# Editing a minibinder against a Psychrobacter PIN domain-containing protein

The target is a PIN domain-containing protein from Psychrobacter.

Target sequence: MADICILDTSIILNILNVPNKNQNRVEVLDEFKTYAESNCRFIIPLVVAVEVGNHISQNGNGDTRREIAKQFVDMMQKTFDGSSPFEISNFDLKLEWRNWINEFIVRAGQNKTATKPNEGMSLTDLSIIKEYEDIQDKNKANRNKHVQVFIWSLDSDLIHYGHSY

Starting binder: SNARWRRQLPIIRRLVSGHARRNPGVSPSVLSDVFIELMLHFIFNPPSEDDEEDGRAMHNALRRQR

Here is the predicted structure of the unmutated complex.
Amino acid sequence: MADICILDTSIILNILNVPNKNQNRVEVLDEFKTYAESNCRFIIPLVVAVEVGNHISQNGNGDTRREIAKQFVDMMQKTFDGSSPFEISNFDLKLEWRNWINEFIVRAGQNKTATKPNEGMSLTDLSIIKEYEDIQDKNKANRNKHVQVFIWSLDSDLIHYGHSY
Amino acid sequence: SNARWRRQLPIIRRLVSGHARRNPGVSPSVLSDVFIELMLHFIFNPPSEDDEEDGRAMHNALRRQR
Repeated sequence: MADICILDTSIILNILNVPNKNQNRVEVLDEFKTYAESNCRFIIPLVVAVEVGNHISQNGNGDTRREIAKQFVDMMQKTFDGSSPFEISNFDLKLEWRNWINEFIVRAGQNKTATKPNEGMSLTDLSIIKEYEDIQDKNKANRNKHVQVFIWSLDSDLIHYGHSY
Repeated sequence: SNARWRRQLPIIRRLVSGHARRNPGVSPSVLSDVFIELMLHFIFNPPSEDDEEDGRAMHNALRRQR
């Protein structure tokens, strides 16, 4: 069974080389190669895909935005066709949010990190964590203990999911 | 659901290892960068249907290392 890697927004922005959102591209591409060589499954949450799209349309000049948007659309089409390393998660946001969206009230009010005391947890970050927990619970239920599930992120709040042991 | 990609990864590995065998002086860092460029190519472009298209992708990746 291949390990399962859930991508956050910043990873995809670096892969696509989005202006002002690409400072870690070398490191991200090296990690991408490492994970791909180990046959990792790359899961893109739908909320992450939407957030990437927003950043593409808000960064760079018109020609750059158009070029990167085309690359993103091509990548997504290949993902739908099974021709990319990525899979869009089947996490049903409507059903899941009915179960836990109230948790966002508390999470939005709490400070995200000591270095960012004026920020709470984003709804995207909460949704990514819930997708991680759902996949992890399914792995335990199916006795897939040897399959590691982790969040691939540059955010210190997210990198601890799946990496702590 | 990514079965076509799983078939593509061995092809990339064969392209890079074949180049390394034909050119034993090429540094490992160049081979790693070429591998990454090939992954990006096959993610963002239509799938290759023959060896000519694979060879073109390899040629372009090598040009970017100059």

None of these binders has been made or assayed; their structures and binding effects are all predictions.

## Round 1: W5F

W5F is predicted to bind worse than the starting design, which remains the reference. Trp5, in the binder's first helix, lies against the target's loop residues Ser84 and Pro85. With phenylalanine there is no reliable placement of the binder, perhaps because the smaller ring covers less of that loop.

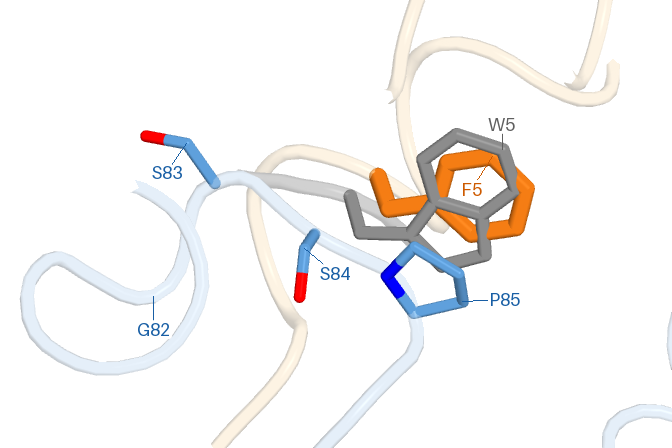
W5F beside target Ser84 and Pro85, with the old side chain gray, the new one orange and target residues blue. The close-ups each come from a single predicted structure, whose polar contacts are dashed; the description keeps to bonds found in a majority of the models.

## Round 2: F35P

With F35P, predicted binding is far worse, and the edit is dropped. Phe35, in the binder's second helix, rests on target Lys33 and Glu37, whereas the variant has no dependable pose. Proline removes the ring and lacks a backbone NH, so it probably disturbs both the packing and the helix.

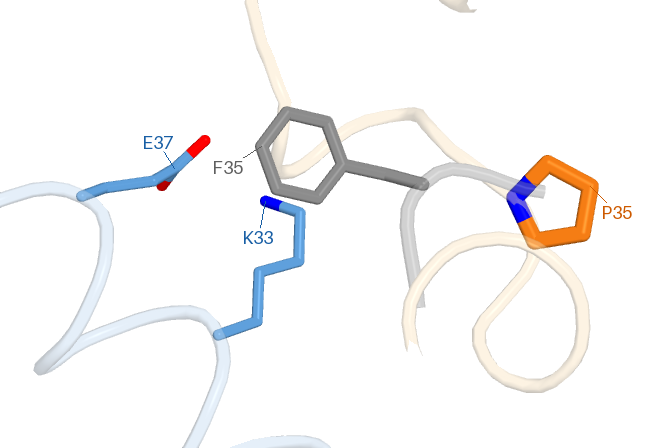
F35P overlaid on the reference pose, near target Lys33 and Glu37.

## Round 3: L9K

The L9K variant is predicted to bind worse, so leucine stays. In the binder's first helix, Leu9 only grazes target Ala36 and Asn39, and the lysine version cannot be placed with confidence. Such light contacts do not explain the loss, though leucine may help hold the binder's helices together.

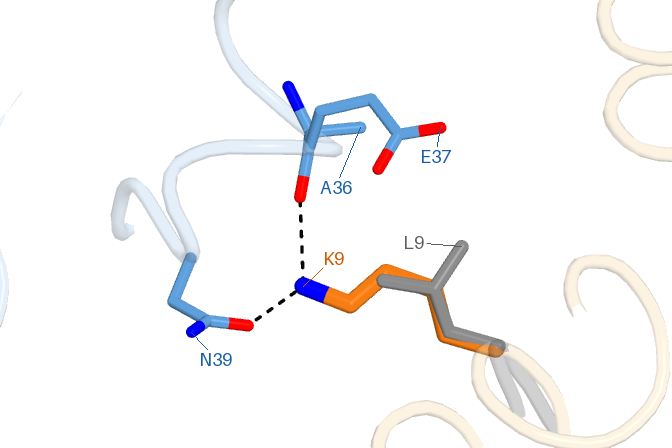
L9K with target Ala36, Glu37 and Asn39.

## Round 4: I36W

I36W makes predicted binding worse and is set aside. Ile36, on the binder's second helix, fits against target Leu29 and Lys33. The variant's pose is uncertain, but an indole may simply be too bulky for this spot on the target helix.

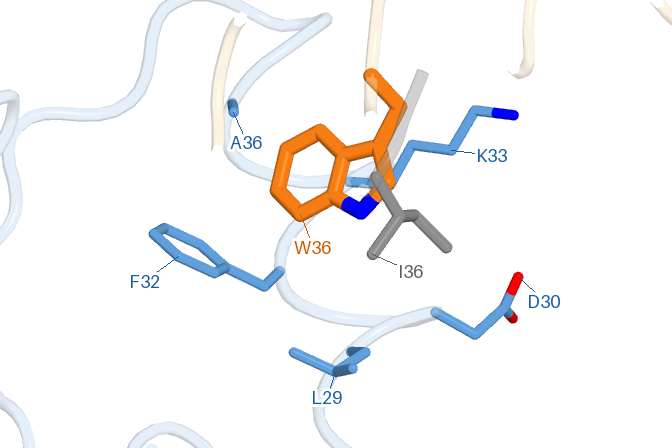
I36W among target Leu29, Phe32 and Lys33.

## Round 5: S32Y+I43Y

Together, S32Y+I43Y are predicted to bind far worse, and neither is kept. Both sit in the binder's second helix, where Ser32 brushes target Lys33 and Ile43 nestles among target Phe32, Met75, Pro85 and Phe86. No convincing pose emerges. A large, hydroxyl-bearing ring in that hydrophobic patch is the likelier problem, but this round cannot separate the edits.

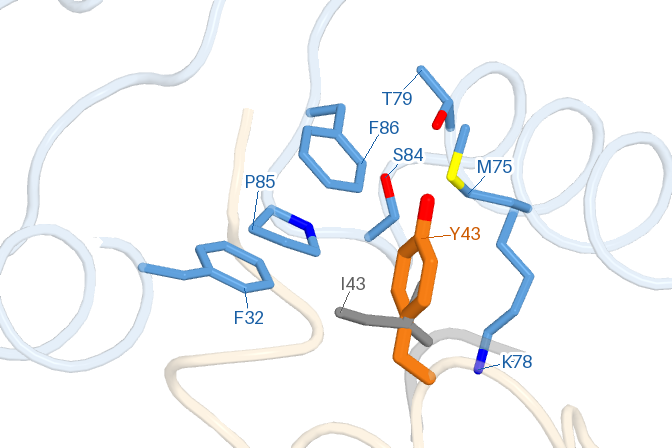
I43Y overlaid on the reference pose, with target Phe32, Met75, Pro85 and Phe86.

## Round 6: I43H

On its own, I43H is predicted to bind far worse, so the binder keeps Ile43. Its packing against target Phe32, Met75, Pro85 and Phe86 gives way to an uncertain model. A flat, polar imidazole presumably suits these greasy neighbours less well than a branched aliphatic side chain.

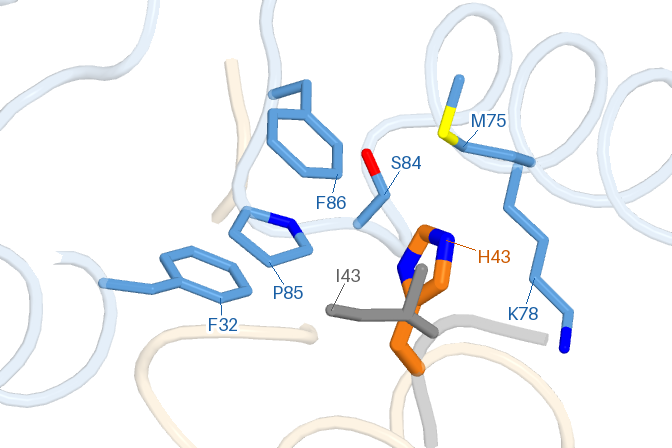
I43H among target Phe32, Met75, Pro85 and Phe86.

## Round 7: R13K

R13K leaves predicted binding about the same, and the reference stands. Arg13, in the binder's first helix, just reaches target Glu37, while lysine donates a hydrogen bond to that residue's backbone. A bond at the rim competes with water, which may be why it adds so little.

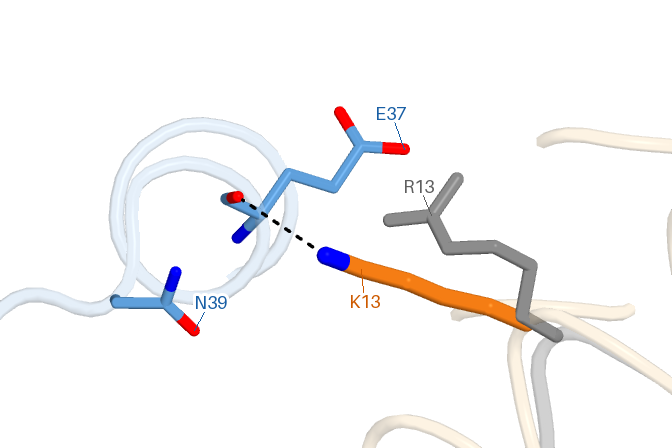
R13K near target Glu37 and Asn39.

## Round 8: W5K

For W5K the prediction is worse binding, and the binder retains Trp5. The indole covers target Ser84 and Pro85, but with lysine no trustworthy pose is found. Since phenylalanine also falls short, this loop seems to prefer a broad ring to either a smaller ring or a charged chain.

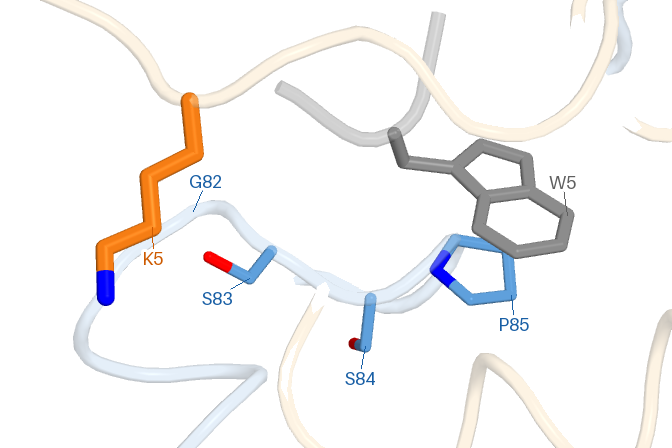
W5K overlaid on the reference pose, beside target Ser84 and Pro85.

## Round 9: N45T

N45T is predicted to bind better and becomes the reference. In the loop after the binder's second helix, both asparagine and threonine hydrogen-bond to target Lys78 through their backbone. The difference appears next door, where binder Phe44 now also packs against target Ile15. The β-branched threonine may restrict the loop and help seat that ring.

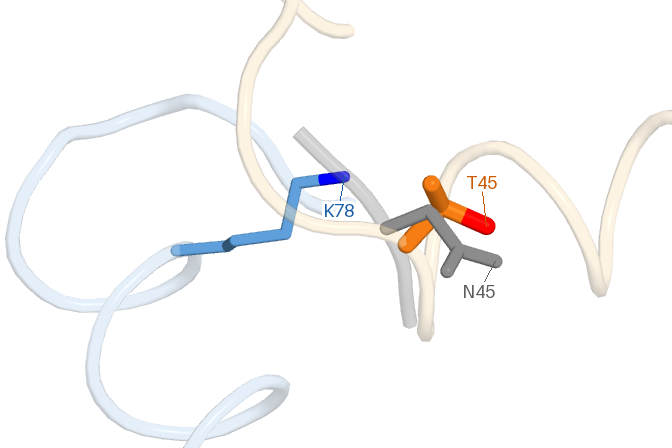
N45T beside target Lys78.

## Round 10: R63I

With R63I, the design is predicted to bind better, and the edit joins N45T in the reference. Position 63, in the binder's third helix, makes no lasting target contact with either side chain.

Elsewhere, binder Ala3 gains a backbone-to-backbone hydrogen bond with target Gly82, binder Met39 reaches target Ala36, and binder Pro47 eases off target Lys78. The benefit is probably indirect, perhaps through the way the binder's helices settle together.

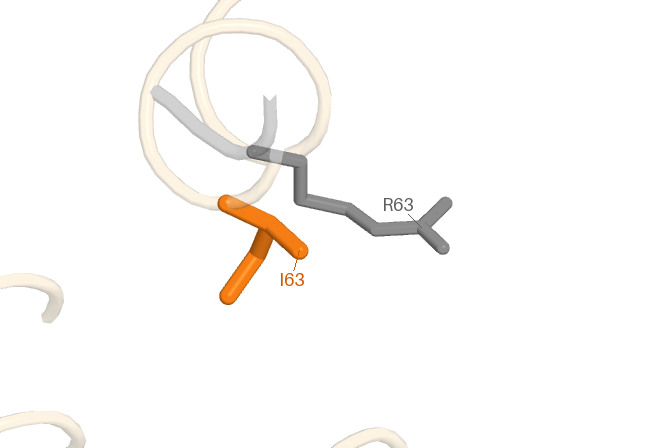
R63I, with no target residue close enough to draw.

## Round 11: P10A+P47D

The pair P10A+P47D is predicted to bind better, and both edits enter the reference. Binder position 10 has no persistent target contact before or after, but removing proline may steady the first helix. In the binder's loop, Pro47 only skims target Lys78, whereas Asp47 forms a salt bridge with it and a hydrogen bond to target Ser83.

Meanwhile, binder Ala3 and Arg4 lose their backbone hydrogen bonds to target Gly82. Either edit, or both, could account for the gain.

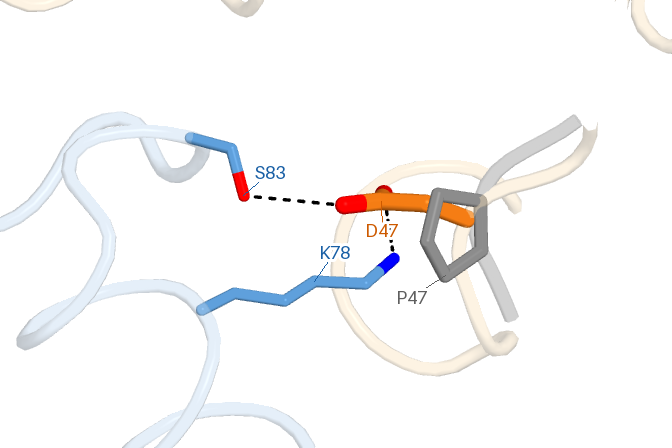
P47D with target Lys78 and Ser83.

## Round 12: N2S+R6K

Predicted binding is essentially unchanged by N2S+R6K, which is not carried forward. Near the binder's N terminus, Asn2 lightly touches target Gly82, Ser84, Pro85 and Glu87. Serine instead hydrogen-bonds to the backbone of target Gly82 and lies against Gly82 and Ser83. In the binder's first helix, Lys6 loses arginine's faint contact with target Asn39. These peripheral changes may be minor, or may cancel.

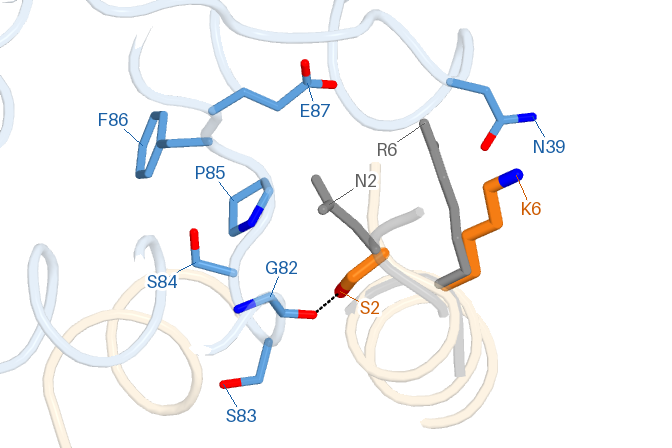
N2S+R6K with target Asn39 and the stretch from Gly82 to Glu87.

## Round 13: N2S+F35D

N2S+F35D is predicted to bind worse, and the reference holds. This time binder Ser2 merely grazes target Gly82. Binder Asp35 still packs against target Lys33 and adds a salt bridge to it, but puts a negative charge beside target Glu37, where the phenyl ring lay.

Binder Arg4, Arg13 and Met39 also lose contacts with target Ser83, Glu37 and Ala36, respectively. Repulsion and lost ring packing plausibly outweigh the salt bridge, although F35D is not tested alone.

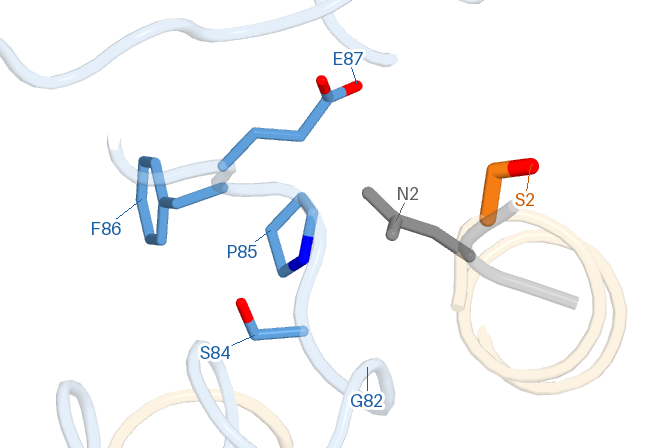
N2S near target Gly82, Ser84, Pro85 and Glu87.

## Round 14: D47L

The D47L variant is predicted to bind about as well as the reference, so the binder keeps Asp47. Leucine trades the salt bridge to target Lys78 and the hydrogen bond to target Ser83 for packing against that lysine. The backbone of binder Ile43 gains a hydrogen bond to the same lysine, while binder Arg4 leaves target Ser83.

The salt bridge thus looks replaceable, perhaps because lysine offers a hydrocarbon stem as well as a charge.

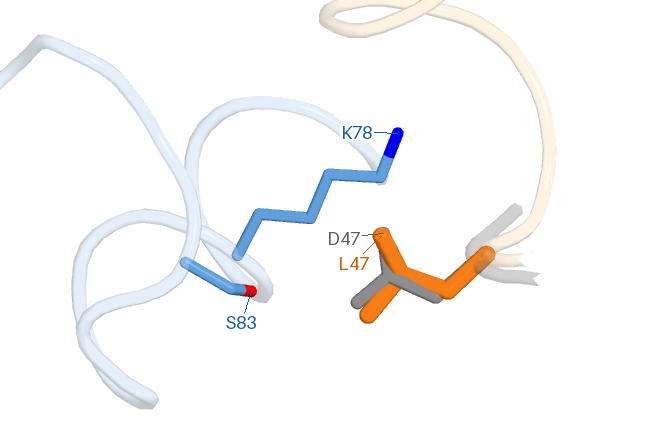
D47L with target Lys78 and Ser83.

## Round 15: E53A

E53A makes no appreciable difference to predicted binding and is not adopted. Neither glutamate nor alanine holds a target contact from this position in the binder's third helix, and both are comfortable in helices.

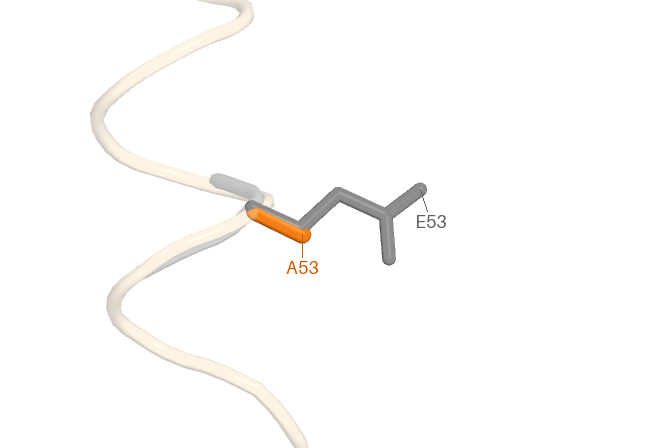
E53A, with no target residue within drawing range.

## Round 16: A3L

With A3L, predicted binding stays level, and alanine remains. Ala3, early in the binder's first helix, has only a glancing contact with target Gly82, and leucine finds no steady partner. Its extra hydrophobic surface apparently goes unused.

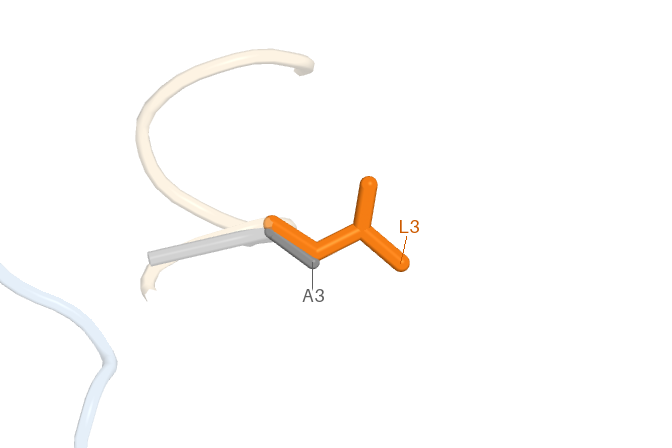
A3L, with no target residue near enough to show.

## Round 17: R6T+I43Y

R6T+I43Y is predicted to bind far worse and is discarded. Binder Thr6 gives up arginine's light touch on target Asn39. Binder Tyr43 keeps target Phe32 and Pro85 but loses Met75 and Phe86. New packing of binder Trp5, Phe44 and Pro46 against target Asn39, Phe86 and Asp74, respectively, does not compensate.

The tyrosine edit is again not isolated, but every variant replacing Ile43 fares far worse, suggesting a patch that is selective for shape and polarity.

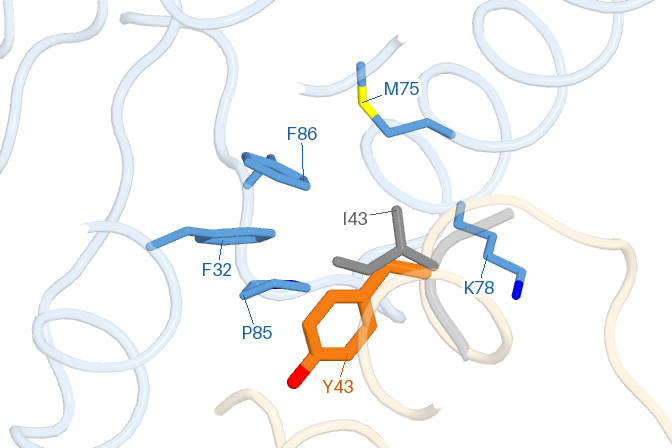
I43Y among target Phe32, Met75, Pro85 and Phe86.

## The final design: P10A+N45T+P47D+R63I

The best design is the reference from round 11. It is predicted to bind far better than the start, with a confidently modelled interface.

Final binder: SNARWRRQLAIIRRLVSGHARRNPGVSPSVLSDVFIELMLHFIFTPDSEDDEEDGRAMHNALIRQR

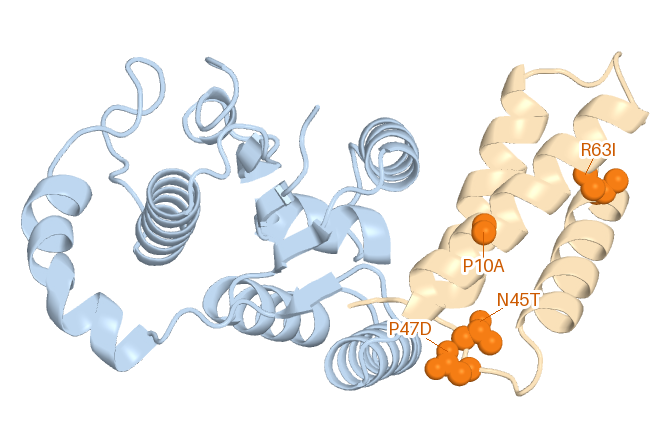
The final complex, with the target pale blue, the binder pale orange and the side chains changed by P10A+N45T+P47D+R63I as orange spheres.

## What this target wants from a binder

The predictions favor a hydrophobic face on the binder's second helix, with a branched aliphatic Ile43 against target Phe32, Met75, Pro85 and Phe86. Beside it, the binder's aromatic Phe44 meets target Ile15, Leu16, Gln71 and Met75. Binder Phe35, Ile36, Met39 and Leu40 cover the target helix from Leu29 to Glu37, while the broad ring of binder Trp5 covers target Ser84 and Pro85.

Target Lys78 is held by the backbones of binder Phe42 and Thr45, with threonine favored over asparagine, and by either aspartate or leucine at binder position 47. Binder position 13 accepts arginine or lysine. Away from the interface, the predictions favor binder Ile63, and Ala10 at least in combination with the change at 47.

They disfavor polar rings at binder position 43, proline and probably negative charge at 35, tryptophan's bulk at 36, a smaller ring or lysine at 5, and lysine at 9. Across these models, preserving well-fitted hydrophobic packing appears to matter more than adding polar contacts at the rim.